# A minibinder against RelE

The binder covers a patch of the bacterial addiction module toxin RelE where a helix bearing lysine and arginine lies beside largely hydrophobic strands and loops.

Target sequence: MQYDIVKTKRFKTAYKKVSQLKGFKEDIFVQVVTELAEGNALDATYRDHALMGNLRTFRECHLAPDILLLYQIDKNVLTLALVNIGSHASLFR

Starting binder, 64 residues: MRDFTMDELERVVREILAENPDISVEELVEAVYQYFRDNGVSAEVLLENRVEIFYIAILLYSQQ

This is the structural model for those sequences.
């Protein structure tokens, strides 16, 4: 893989809650994270895009209609950071 | 090795913002690092948590 995966404290806590939601599919999550860690573009259905403003170094993609993955790729240290996961409201509150 | 909690990080960021209304986001991030260094958090722990520190600092900065 091109990037080493790291997880924030906030991601680890949020993932426990999100993994229990009806709309959460672990196989989709694993597939998306694997593609990102390999440096591949995501399929258009995941609506992957950069955030705006001060958060523009972060990206989000849609694992399900109300389950977003917030992440950051750092090409200088070759890491994929899983920053947070959940609804739009939970990511930005 | 001393670590910090999510609650401590949020509290520290909010306190710096309250005390420094004209701070830039770059200055805020550095002030957070300086606070934790002064309070016994190692450079290794700070490096491991760089993304979370940056994320929380920006989120709270943007809410002002």
């Amino acid at each position: 893989m091109q990037y080493d995966i790291v997880k924030t404290k906030r991601f680890k806590t949020a993932y426990k809650k999100v993994s229990q939601l009806k709309g959460f599919k672990e196989d989709i999550f694993v597939q998306v994270v694997t593609e990102l860690a390999e440096g591949n573009a995501l399929d258009a259905t995941y609506r992957d895009h950069a955030l705006m403003g001060n958060l523009r170094t972060f990206r989000e993609c849609h694992l399900a209609p109300d389950i977003l993955l917030l992440y950051q790729i750092d090409k200088n240290v070759l890491t994929l950071a899983l920053v947070n996961i959940g609804s739009h409201a939970s990511l930005f509150r | 090795m001393r670590d910090f909690t999510m609650d401590e990080l949020e509290r520290v960021v909010r306190e710096i913002l309250a005390e420094n209304p004209d701070i830039s986001v770059e200055e805020l991030v550095e002030a957070v690092y300086q606070y934790f260094r002064d309070n016994g958090v190692s450079a290794e722990v700070l490096l491991e948590n760089r993304v979370e520190i940056f994320y929380i600092a920006i989120l709270l900065y943007s809410q002002q």

The binder's opening loop and helix 1 face target K9 and R10, while its helix 3 runs from that pair across target F58, V83 and F92. All structures and binding changes here are computed rather than measured, reflecting how a structure prediction model rates each interface. Each mutant is built on and compared with the baseline, the best design so far, and its swaps are carried forward only where stated.

## The central patch and the basic helix

Q: Binder Y55, in helix 3, rests against target R10, F58, L70 and V83, and hydrogen-bonds to N84 and the L91 backbone. Does Y55R cost us anything in binding?

A: Yes, a large loss is predicted. The model cannot place the binder reliably, probably because a charge replaces a ring in mostly hydrophobic surroundings.

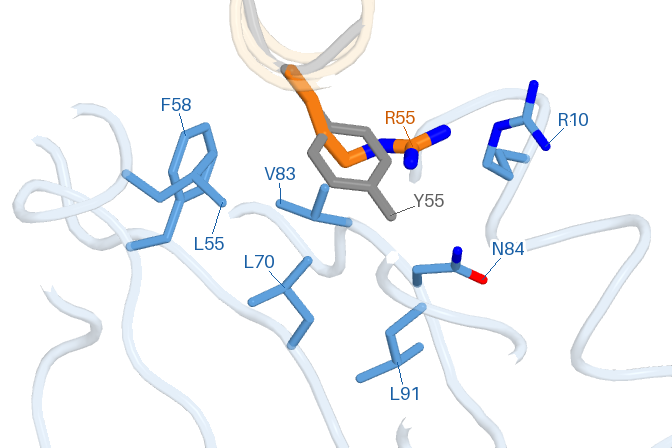
Y55R laid onto the earlier pose near target R10, F58, L70 and V83, with the old side chain gray, the new one orange and target residues blue. In every panel, a dashed line is a polar contact in that particular model; a bond that most other predictions lack is treated as absent in the text.

Q: Binder D3, in the opening loop, forms a salt bridge with target K9. Is the D3Q mutant worse at binding than the baseline?

A: Yes, it is predicted to be worse. Q3 only grazes K9, and binder F4 loses its contact there, suggesting that the charge pair holds the loop in place.

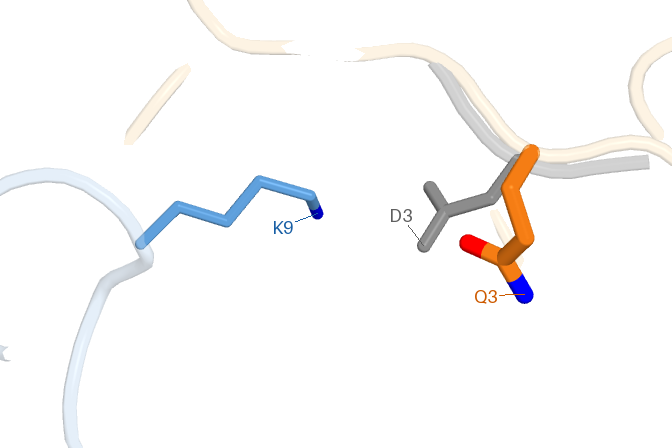
D3Q beside target K9.

Q: Binder E10, in helix 1, forms a salt bridge with target R10. Does E10F make this a weaker binder?

A: Yes, weaker in the model. F10 merely brushes target R10 and R93. Binder Y55 gains contact with target L55 but loses its N84 bond, and binder I56 leaves R10. The missing charge pair is the likely cause.

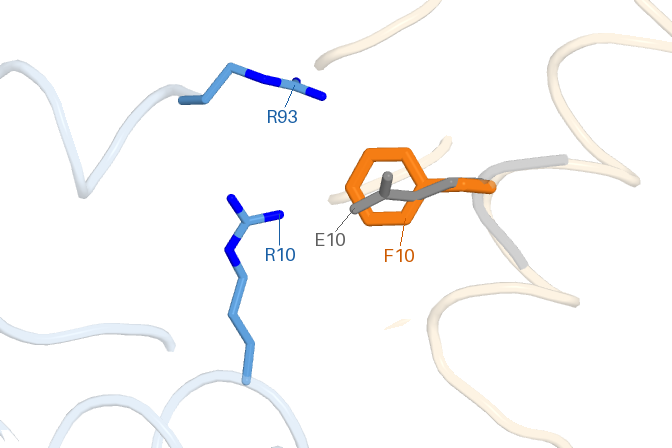
E10F with target R10 and R93.

Q: E10R reverses the charge facing target R10. Does the binder bind better with it?

A: No, predicted binding is far worse. The N84 bond and I56 contact go again, although binder Y55 reaches target L55 and binder Q63 bonds to the target F92 backbone. The new arginine sits close to the target's, so repulsion probably replaces attraction.

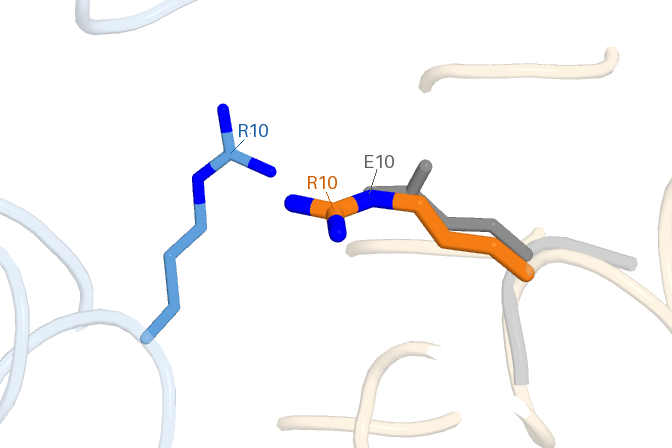
E10R beside target R10.

Q: E10W replaces the same salt-bridging glutamate with a large ring. What is the consequence for target engagement?

A: Weaker engagement is expected. W10 leans on target R93, and binder Y55 loses its bond to target N84. The new packing apparently cannot repay the lost salt bridge.

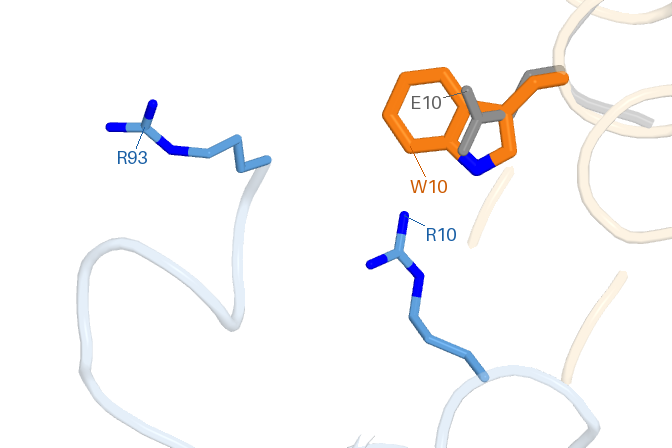
E10W with target R10 and R93.

## The rim of the interface

Q: Binder L60, in helix 3, has no consistent contact with the target. Is L60F favourable or unfavourable for binding?

A: Favourable in the prediction, and L60F joins the baseline. F60 makes no lasting contact either, though the binder F4 backbone gains a hydrogen bond to target K9. Local contacts do not explain this gain.

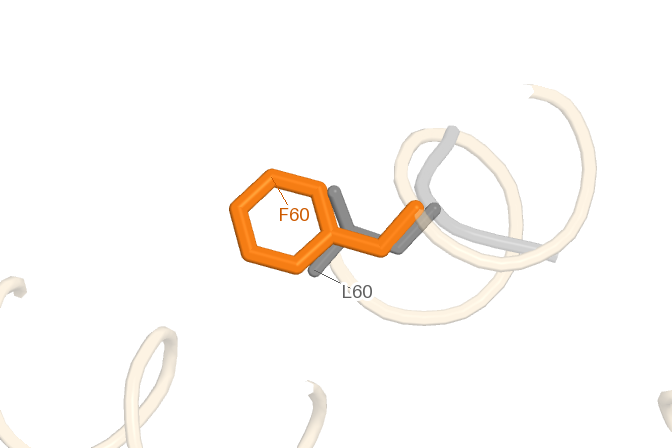
L60F, with no target residue close enough to draw.

Q: Binder D3 pairs with target K9, while F4 lies against that lysine and bonds to it through the backbone. Does D3F+F4Y cost us any binding?

A: Yes, the computed loss is large. F3 finds no stable partner, Y4 scarcely reaches K9, and binder M6 and Y55 stop packing against target R10. Losing the salt bridge plausibly contributes, as in D3Q, but the two swaps cannot be separated.

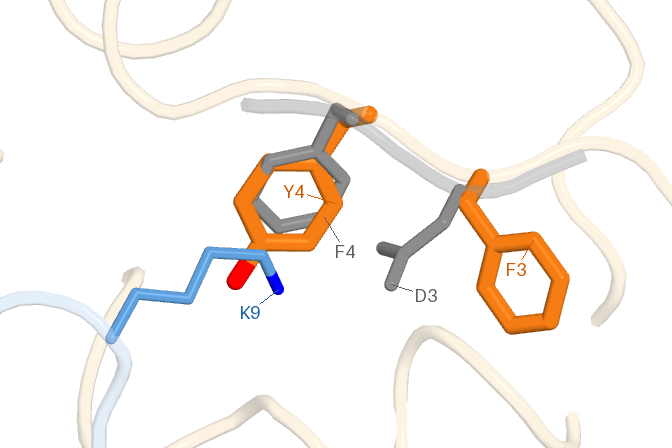
D3F+F4Y beside target K9.

Q: Binder M6, in helix 1, lies against target K9 and R10. Is the M6Q mutant worse at binding than the baseline?

A: No, it is predicted to be about equivalent, and the baseline keeps M6. Q6 retains both contacts and adds a hydrogen bond to target T13. A flexible chain of similar length seems to do the same job.

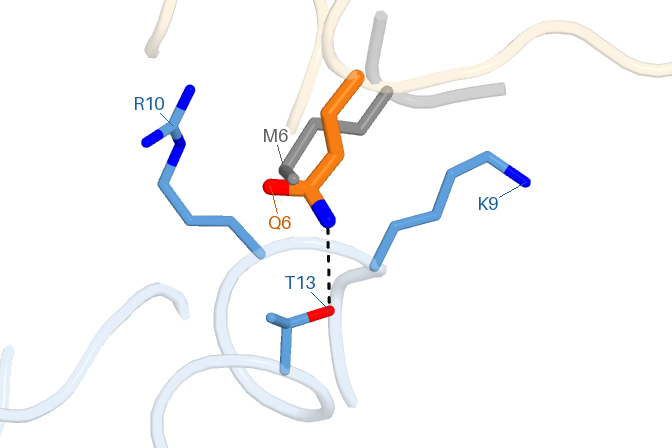
M6Q with target K9, R10 and T13.

Q: Binder Q63, at the end of helix 3, lightly touches target F92 and R93. Does Q63M make this a weaker binder?

A: Yes, weaker as modelled. M63 settles against R93, so the contacts offer no clear reason for the drop.

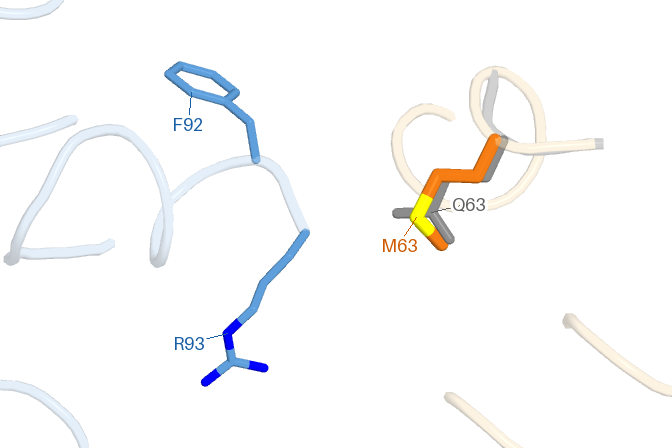
Q63M with target F92 and R93.

Q: In helix 3, binder R50 forms a salt bridge with target D74, and binder L59 rests on target F92. Does the binder bind better with R50L+L59P?

A: No, it is predicted to be far worse, and no reliable pose emerges. Proline may disrupt the helix and leucine cannot keep the salt bridge, so either swap could be responsible.

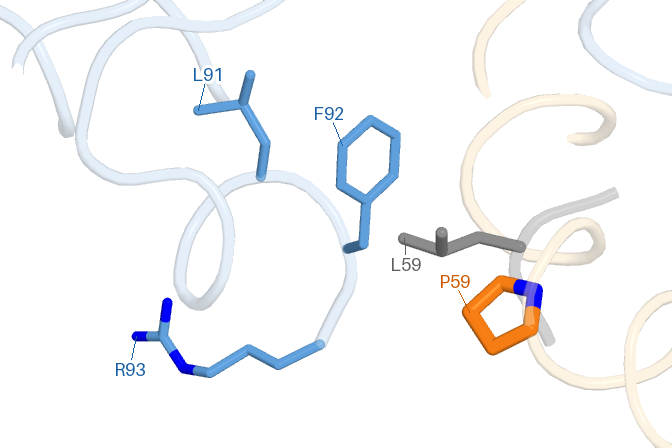
L59P laid onto the earlier pose near target L91, F92 and R93.

Q: Binder T5, in the opening loop, only skims target K9. What does T5I do to target engagement?

A: Much weaker engagement is expected. I5 has no settled contact, binder F4 loses both its packing and its bond to K9, and binder M6 leaves target R10. Threonine often caps the start of a helix, so T5 may position its neighbours in a way isoleucine cannot.

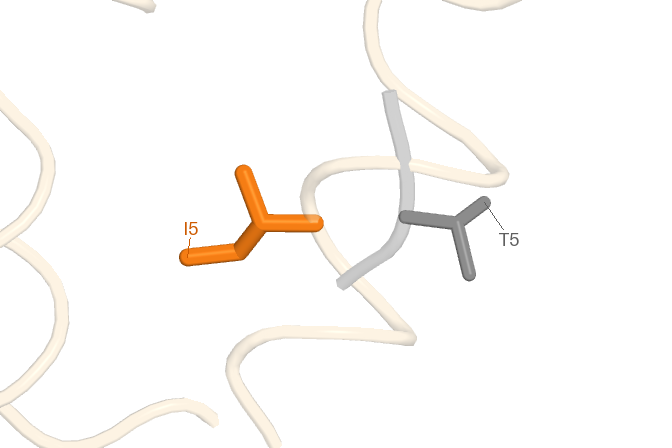
T5I, with the old binder laid onto the new pose and no target residue near enough to draw.

## Helix 3 against the target's loops

Q: Binder I58 sits against target N54 and L55. Is I58A favourable or unfavourable for binding?

A: Favourable, the model predicts, and I58A joins L60F in the baseline. A58 still touches both residues. The smaller side chain may let the helix sit more comfortably, though the unchanged contacts do not establish that.

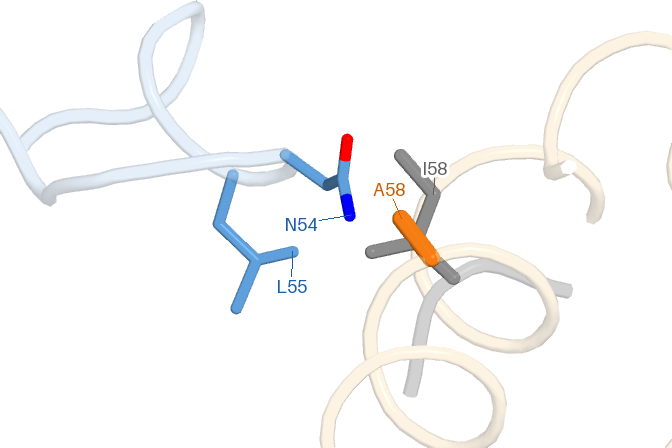
I58A with target N54 and L55.

Q: In this baseline, binder Q63 hydrogen-bonds to the target F92 backbone. Does Q63M cost us anything here?

A: No, predicted binding roughly holds, and the baseline keeps Q63. M63 trades the bond for packing against target R93. This swap hurt before I58A, so its effect appears to depend on the surrounding design.

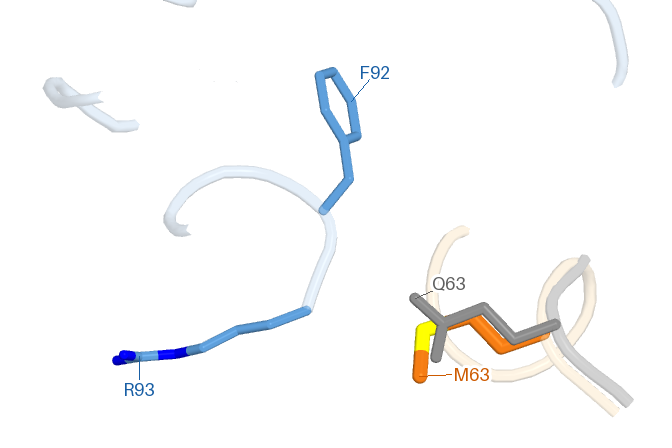
Q63M beside target F92 and R93.

Q: Binder L59 rests on target F92. Is the L59F mutant worse at binding than the baseline?

A: Yes, it is computed to be worse. F59 still meets F92, and binder Y55 and Y61 gain contacts with target L55 and N54 respectively. However, the hydrogen bonds from Y55 to target N84 and from binder Q63 to F92 disappear, suggesting that the bulkier ring shifts the helix.

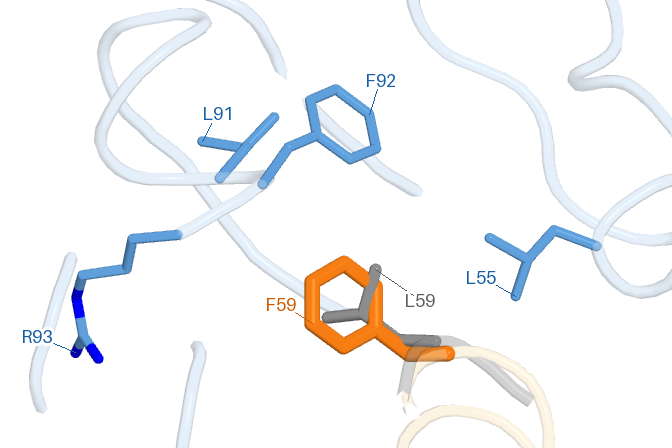
L59F with target L55, L91, F92 and R93.

## Between the target's strands and helix

Q: Binder D3 pairs with target K9. Binder E52, in helix 3, touches target T8 and K9 and hydrogen-bonds to the backbone of K9 and R10. Does D3S+E52N make this a weaker binder?

A: Yes, far weaker by prediction, with no dependable placement on the target. Removing two acids beside a basic helix is a plausible cause, and asparagine may be too short for the backbone bonds. Neither swap is tested alone.

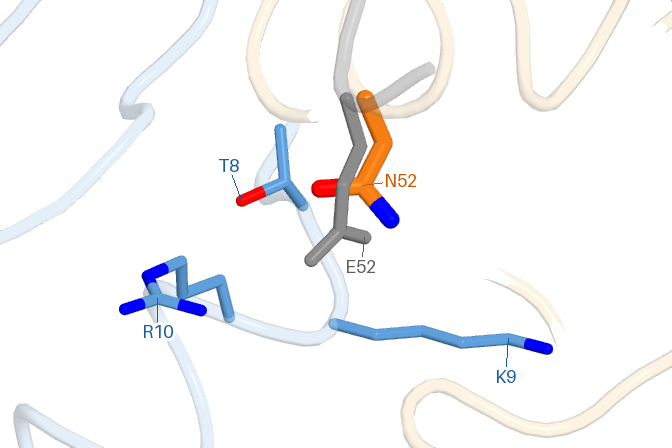
E52N with target T8, K9 and R10.

Q: Binder V51, in helix 3, touches A81 on a target strand. Does the binder bind better with V51L?

A: No, modelled binding is far worse. L51 meets target F58, Q72 and V83 instead, binder V25 reaches target N54, and binder E52 gains a salt bridge with target R10. Despite the added contacts, leucine may be too long for the space over A81.

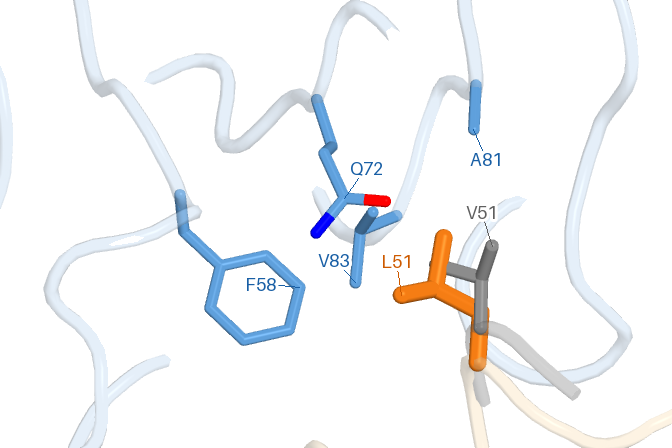
V51L with target F58, Q72, A81 and V83.

Q: Binder Y55 still contacts target R10, F58, L70 and V83 and bonds to N84 and L91. What does Y55L mean for target engagement?

A: Much weaker engagement is predicted. The leucine keeps only F58, binder A58 loses target L55, and binder Q63 loses its bond to target F92. Hydrophobicity alone seems insufficient without a ring's reach and flat shape.

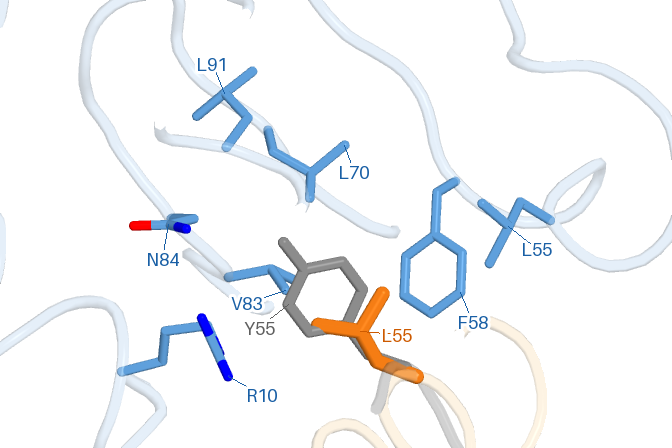
Y55L with target R10, F58, L70, V83, N84 and L91.

Q: Binder M6 now lies along target K9, R10 and T13. Is M6F favourable or unfavourable for binding?

A: Unfavourable, as computed. F6 keeps only R10, although binder Q63 gains a bond to the target R93 backbone. A rigid ring probably follows this helix less well than methionine or glutamine.

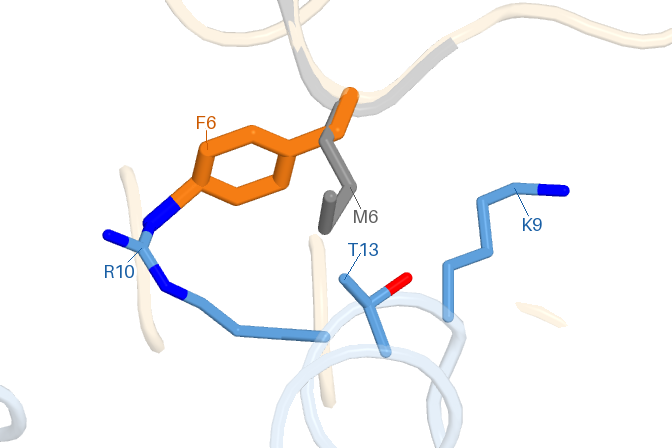
M6F with target K9, R10 and T13.

Q: Binder E10 pairs with target R10, and binder Y55 occupies the central patch, bonding to target N84 and L91. Does E10D+Y55F cost us anything in binding?

A: No, it gains predicted binding and becomes the baseline. D10 keeps the salt bridge, and binder E52 adds another to R10. F55 gives up the hydrogen bonds and the R10 contact but nestles among target L55, F58, L70, V83 and F92. Better charge pairing, better hydrophobic packing or both could explain the gain, since neither swap is isolated.

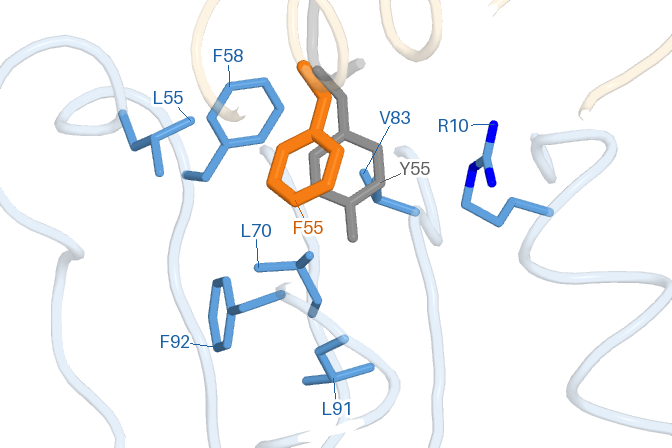
Y55F with target R10, L55, F58, L70, V83, L91 and F92.

## The whole interface

The best design carries E10D+Y55F+I58A+L60F. Its predicted binding is far better than that of the starting design, and its interface is modelled with confidence.

Final sequence: MRDFTMDELDRVVREILAENPDISVEELVEAVYQYFRDNGVSAEVLLENRVEIFFIAALFYSQQ

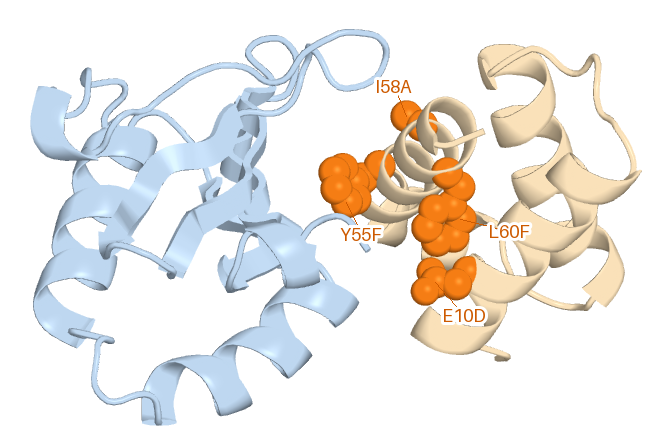
The final complex, with the target pale blue, the binder pale orange and side chains that differ from the start as orange spheres.

Around target K9 and R10, the predictions favour acidic binder residues: aspartate at 3, aspartate or glutamate at 10, and probably glutamate at 52. They also favour a flexible methionine or glutamine at 6, and threonine at 5, which seems to keep F4 against the lysine.

On the hydrophobic patch, they favour an aromatic ring at binder position 55, whose hydroxyl is dispensable at least alongside D10. Modest side chains suit the nearby positions, with valine at 51, alanine at 58 and leucine at 59. Phenylalanine at 60 helps, apparently indirectly.

The predictions argue against removing or reversing the negative charges, placing arginine or leucine at 55, adding bulk at 6, 51 or 59, and probably putting proline in helix 3. On this surface, matched charge and fit appear to matter more than extra contacts.